Interviewer: The starting design is a 74-residue helical minibinder: SEEEVEEALFAHSFLIELADEYGLDSRLIREADEAFRAFFDGGGRDRRARRRFKRVYDRLFDAVDRAEAADAAQ

Its target is a TfoX N-terminal domain-containing protein from Bacteroidota: MTEAEKHFAELAAKMPEAQQGKMFGALCLKASNGKTFLLSKNENIAIKLSGELLEEALDLSGASIFEPSEGKKMNGWVQIPVEHQNRWKDFAQSAFEEVEKTAKKP

Structure prediction before any mutation:
């Protein structure tokens, strides 16, 4: 088990209401409606954020807008480096709650 | 290159996942999958398949990015 997989497993254990998922080369968390709000790739966690939370996350040293491929910035997703892993849970919980609210339309 | 193909595999999978979640046009999703498959099956060595994949990938990326922005504005 890599360090990244260990960190993801620890984070996921703190969020039992979220569903774990996989992509090629990445692990992810989904809300109960199936929408993705967190991605673990390599040693980084990317989290779907907006508004003041997005700005707060970007103020962390080393944080940046997530790029699924070089030069393609996915606005609304912030990559937070492992040096700030103590902040992952709080951001992830907020992202989960936001996605649950907006994505519950029948 | 091998790195290019691995990056494309992840990026394509990620965008397709979000495109499905946002309910984007199934024709665009199918076209992107076909272009990626042609590129991937050639191991990234076919220049025509790579160019087509990049072109369609950019369209898919823009559509997903636009959907993300619209969702955030609500």
């Amino acid at each position: 088990m890599t360090e990244a997989e260990k960190h993801f497993a620890e984070l996921a254990a703190k969020m039992p209401e979220a569903q774990q998922g996989k992509m090629f080369g990445a692990l992810c968390l989904k809300a109960s409606n199936g929408k993705t709000f967190l991605l673990s790739k390599n040693e980084n966690i990317a989290i779907k954020l907006s508004g003041e939370l997005l700005e707060e996350a970007l103020d962390l040293s080393g944080a940046s807008i997530f790029e699924p491929s070089e030069g393609k910035k996915m606005n609304g997703w912030v990559q937070i480096p492992v040096e700030h892993q103590n902040r992952w849970k709080d951001f992830a919980q907020s992202a989960f709650e936001e996605v649950e609210k907006t994505a519950k339309k029948p | 290159s091998e790195e290019e193909v691995e990056e494309a595999l992840f990026a394509h999978s990620f965008l397709i996942e979000l495109a499905d979640e946002y309910g984007l046009d199934s024709r665009l999703i199918r076209e992107a999958d076909e272009a990626f498959r042609a590129f991937f099956d050639g191991g990234g060595r076919d220049r025509r398949a790579r160019r087509r994949f990049k072109r369609v990938y950019d369209r898919l990326f823009d559509a997903v990015d636009r959907a993300e922005a619209a969702d955030a504005a609500q």

How does the binder sit?

Designer: Its first helix lays Phe10 and Phe14 against a hydrophobic patch that includes target Leu39, Phe66 and Pro68, while Glu17 and Glu21 pair with target Lys30. Its third helix runs along the target loop around Lys72 and Met74. All structures and outcomes here are computed from models of the interface rather than measured.

Interviewer: What does Glu3Arg/Phe40His/Asp65Gln do?

Designer: It ranks better and becomes the parent sequence. On helix 3, Asp65 only grazes the target, whereas Gln65 rests against target Met74 and hydrogen-bonds to the Asn75 backbone. Positions 3 and 40 make no lasting contact, so the longer, neutral amide plausibly helps, though it is not tested alone.

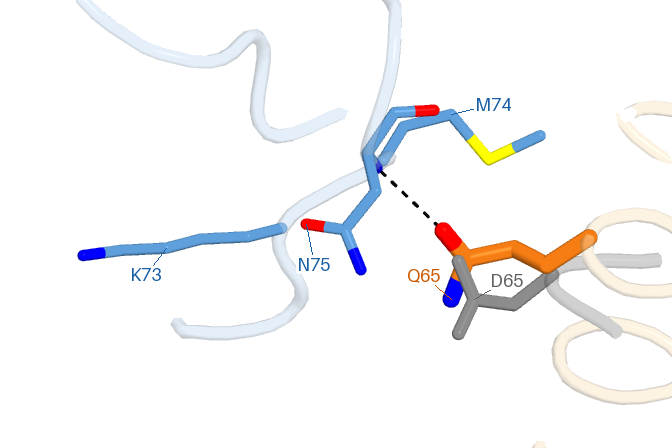
Asp65Gln beside target Lys73, Met74 and Asn75, with the old side chain gray, the new one orange and target residues blue. Each close-up shows one of several predicted models, with close polar atoms joined by dashes; the discussion ignores those that don't recur across predictions.

Interviewer: And Phe10Met/Ala11Asn/Asp58Gln?

Designer: That ranks far worse. In the parent sequence, Phe10 and Ala11 touch the hydrophobic patch and Asp58 pairs with target Lys72. The variant cannot be placed reliably, so its contacts offer no explanation.

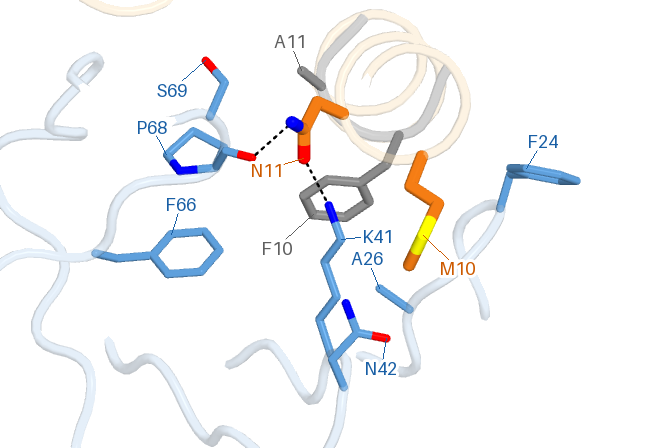
Phe10Met/Ala11Asn near target Phe66 and Pro68.

Interviewer: What about Glu7Gln/Phe10Tyr?

Designer: It ranks worse. Gln7 gives up the glutamate's contacts with target Ser69 and Glu70, and Tyr10 loses target Leu39 and Pro68. The added hydroxyl may fit this largely nonpolar site poorly.

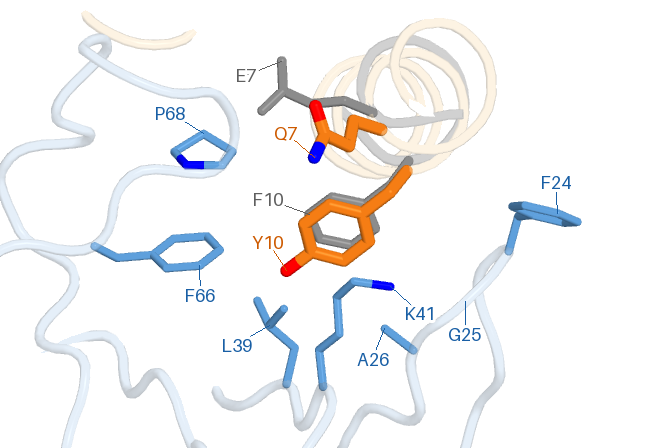
Glu7Gln/Phe10Tyr near target Leu39, Lys41 and Phe66.

Interviewer: How does Ala11Leu/Glu17Asp/Asp58Leu fare?

Designer: Far worse than the parent sequence. Asp17 keeps the salt bridge to target Lys30, but uncharged Leu58 cannot keep the one to target Lys72. Leu11 reaches target Ser69 while binder Glu7 loses it. Either loss could contribute.

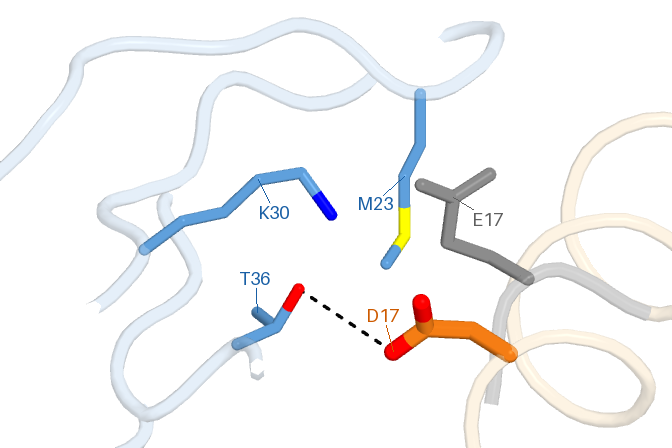
Glu17Asp beside target Met23, Lys30 and Thr36.

Interviewer: And Leu9Tyr/Phe10Leu/Glu17Pro?

Designer: This variant ranks far worse, and the binder shifts. Tyr9 trades target Phe24 for Lys41, Leu10 retains only target Phe66 and Pro68, and Pro17 loses the salt bridge. Proline may also distort helix 1.

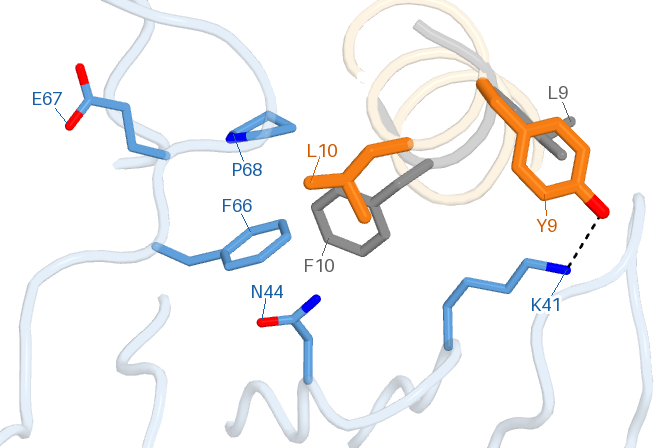
Leu9Tyr/Phe10Leu near target Lys41, Phe66 and Pro68, with the old binder overlaid on the new pose.

Interviewer: What happens with Leu9Phe/Phe14Ile/Glu21Ile?

Designer: The design ranks worse. Phe9 stays on target Phe24, but the smaller Ile14 misses target Met74 and Trp77. Ile21 has no polar group to maintain the salt bridge to target Lys30 or the hydrogen bonds to target Thr36.

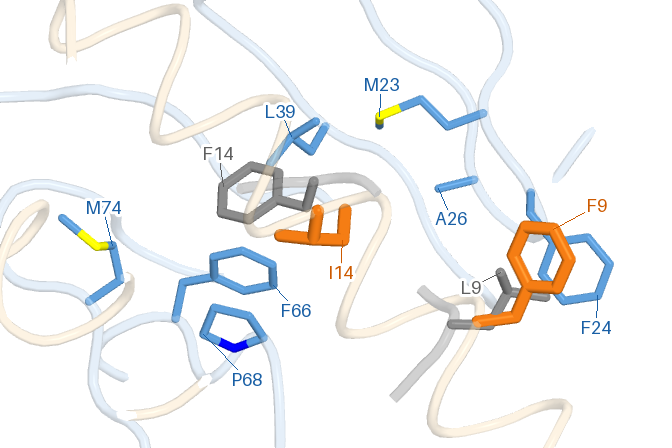
Leu9Phe/Phe14Ile near target Met23, Phe24 and Met74.

Interviewer: And Glu17Thr/Phe61His?

Designer: It ranks better, so both mutations carry forward. Phe61 only rests against the target loop, whereas His61 hydrogen-bonds to the backbone of target Lys73 and still touches Met74. Thr17 keeps target Met23 but gives up the salt bridge. A polar ring may suit the loop's exposed backbone, although the two effects cannot be separated.

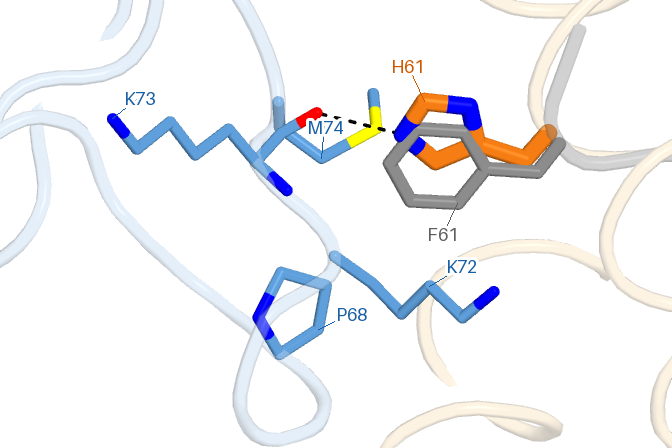
Phe61His beside target Lys72, Lys73 and Met74.

Interviewer: What about Phe14Ile/Thr17His/Tyr57Gln?

Designer: That ranks worse. His17 adds a hydrogen bond to target Thr36 and Gln57 stays against target Lys72, but Ile14 loses target Pro68, Met74 and Trp77. Both Ile14 variants suggest that spanning this patch takes a broad ring.

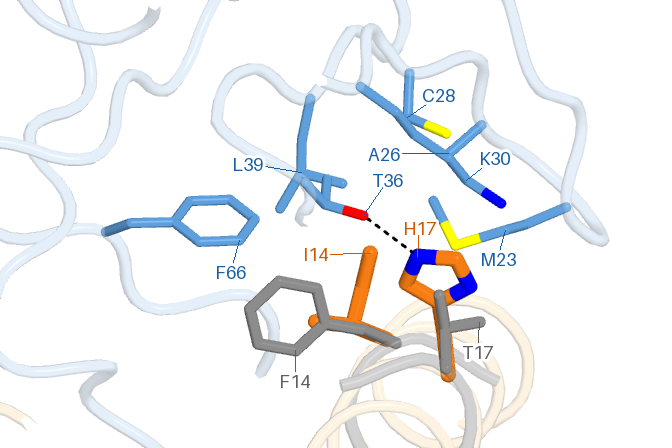
Phe14Ile/Thr17His near target Met23, Thr36 and Leu39.

Interviewer: How does Phe10Ile/Ser13Asp/Gly23Asn compare?

Designer: It ranks far worse. Ile10 touches only target Gly25 and Lys41, leaving the hydrophobic patch. Asp13 preserves a hydrogen bond to the target Phe24 backbone, and Asn23, in a binder loop, reaches target Pro106, apparently without compensating.

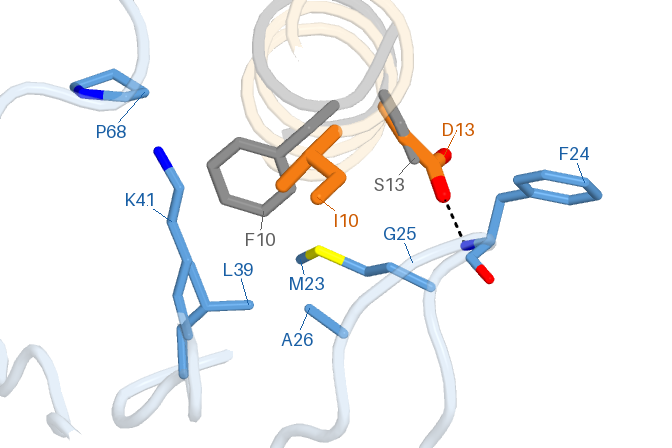
Phe10Ile/Ser13Asp near target Phe24, Gly25 and Lys41.

Interviewer: And Ser13Asp/Asp20Lys/Asp71Glu?

Designer: This ranks better and is the new parent sequence. Near the end of helix 3, Asp71 pairs with target Lys35, while the longer Glu71 reaches both Lys35 and Lys48. Asp13 keeps serine's hydrogen bond and adds target Met23, and Lys20 just brushes target Lys105. Better charge pairing is one possible reason.

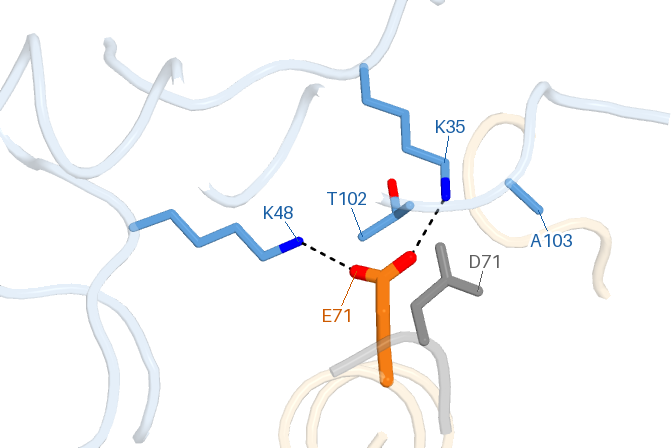
Asp71Glu beside target Lys35, Lys48 and Thr102.

Interviewer: What does Glu7Asn/Phe10Ile/Ala11Gly do?

Designer: It ranks far worse. Of the phenylalanine's partners, Ile10 retains only target Lys41. Asn7 hardly meets the target. Gly11 gains a backbone hydrogen bond to target Pro68, but glycine may also loosen the helix.

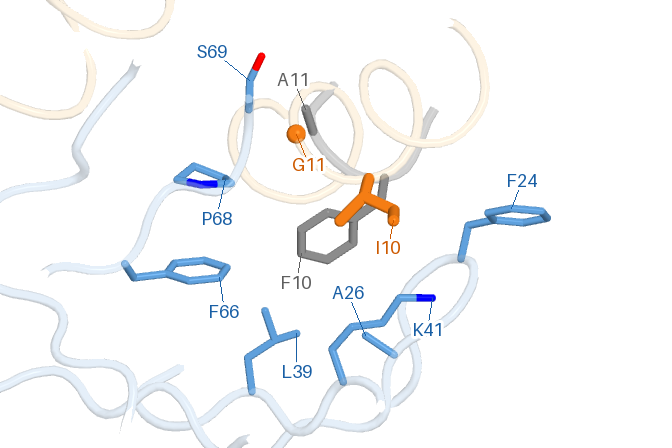
Phe10Ile/Ala11Gly near target Lys41 and Pro68.

Interviewer: And Glu6Arg/Glu7Asn/Phe10Ile?

Designer: Again the ranking is far worse. Positions 6 and 7 have little contact before or after, while Ile10 leaves target Leu39, Phe66 and Pro68. Ala11 is intact, so a large drop does not require glycine there.

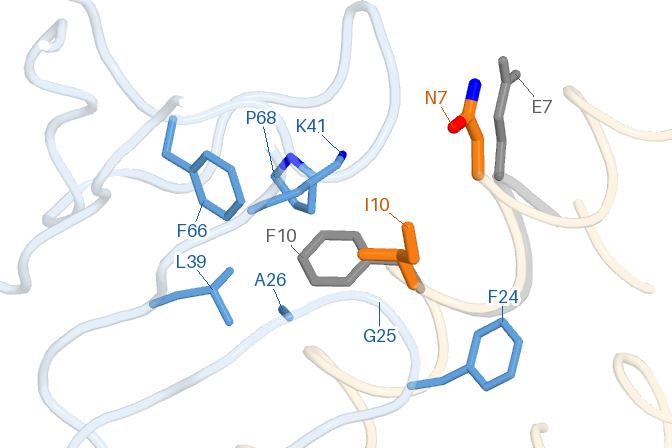
Glu7Asn/Phe10Ile near target Gly25, Leu39 and Lys41.

Interviewer: What about Asp13Tyr/Leu18Tyr?

Designer: The pair ranks far worse. Tyr13 loses the hydrogen bond to the target Phe24 backbone. Leu18 touches only target Trp77, while Tyr18 hydrogen-bonds to it and also reaches target Lys48 and Met74. Meanwhile binder Tyr22 loses its bond to that lysine, so the extra bulk may disturb its neighbours.

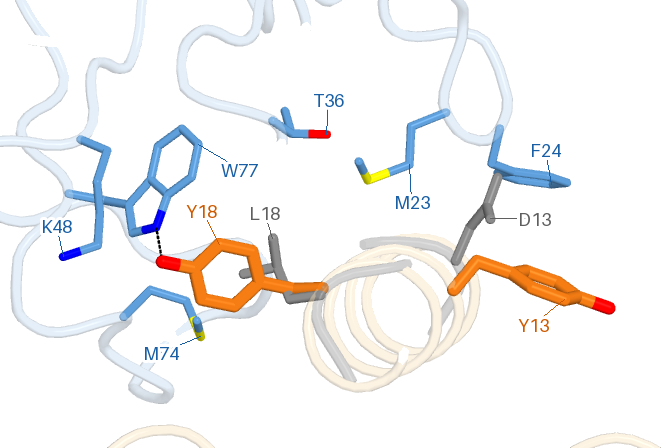
Asp13Tyr/Leu18Tyr near target Phe24, Lys48 and Trp77.

Interviewer: How does Ala11Leu/Tyr57Trp/Gln65Phe fare?

Designer: It ranks about level, and the parent sequence stays. Leu11 adds contact with target Ser69 and Lys72, and Trp57 with target Met74, but the hydrogen bonds from Tyr57 and Gln65 to that loop disappear. The gains and losses may cancel.

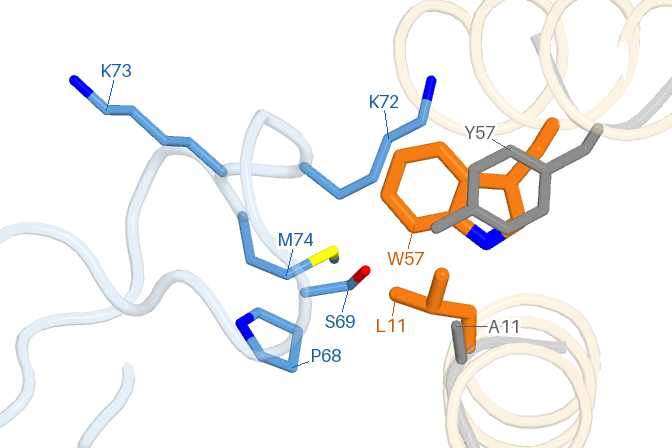
Ala11Leu/Tyr57Trp near target Ser69, Lys72 and Met74.

Interviewer: And Glu6Arg/Phe10Ile?

Designer: Far worse, even with Glu7 retained. Arg6 finds no stable partner, and Ile10 again meets only target Gly25 and Lys41.

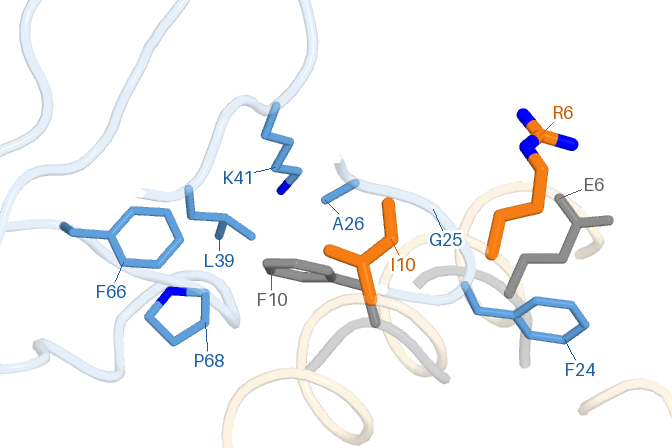
Glu6Arg/Phe10Ile near target Phe24, Gly25 and Lys41.

Interviewer: What happens with Phe10Ile/Arg37Gln?

Designer: It also ranks far worse. Position 37, on helix 2, has no lasting target contact either way, and Ile10 holds only target Lys41. The shared mutation in these drops suggests that short, branched isoleucine cannot fill the ring's place.

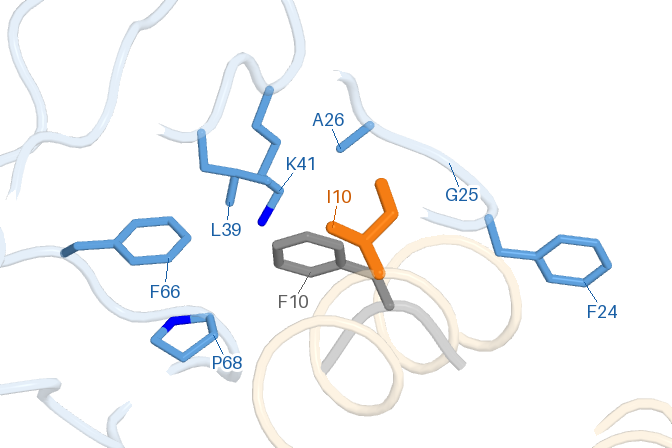
Phe10Ile near target Leu39, Lys41 and Phe66.

Interviewer: Which design is best overall?

Designer: The one combining Glu3Arg/Phe40His/Asp65Gln, Glu17Thr/Phe61His and Ser13Asp/Asp20Lys/Asp71Glu. It ranks far better than the start, with a confidently predicted interface. Its sequence is: SEREVEEALFAHDFLITLAKEYGLDSRLIREADEAFRAFHDGGGRDRRARRRFKRVYDRLHDAVQRAEAAEAAQ

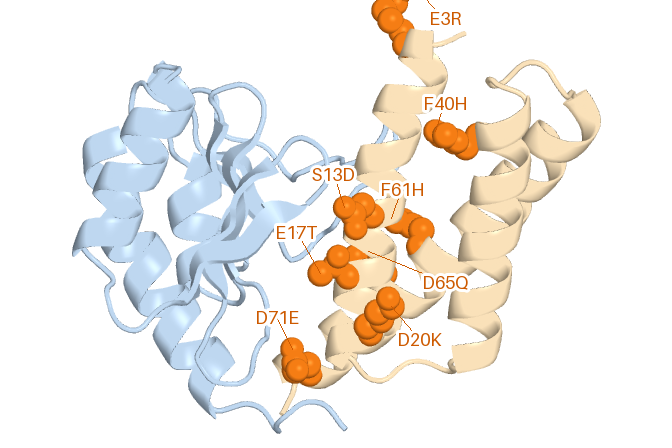
The final complex, with the target pale blue, the binder pale orange and side chains that differ from the start as orange spheres.

Interviewer: So what does this target want from a binder?

Designer: The predictions favor phenylalanine at binder positions 10 and 14, covering the patch around target Leu39, Phe66 and Pro68. Around that core, they favor polar side chains that reach the target's backbone: Asp13 to target Phe24, His61 to target Lys73, and Gln65 to target Lys73 and Asn75. Acidic side chains meet the surrounding lysines, with Glu21 at target Lys30, Asp58 at target Lys72, and Glu71 between target Lys35 and Lys48. The salt bridge from position 17 appears dispensable.

Because the mutations come in groups, each preference is an inference. Still, the predictions argue against proline within helix 1, tyrosines at 13 and 18 together, and nonpolar replacements for Glu21 or Asp58. Above all, they favor keeping both central phenylalanines, since every variant that replaces either one ranks worse.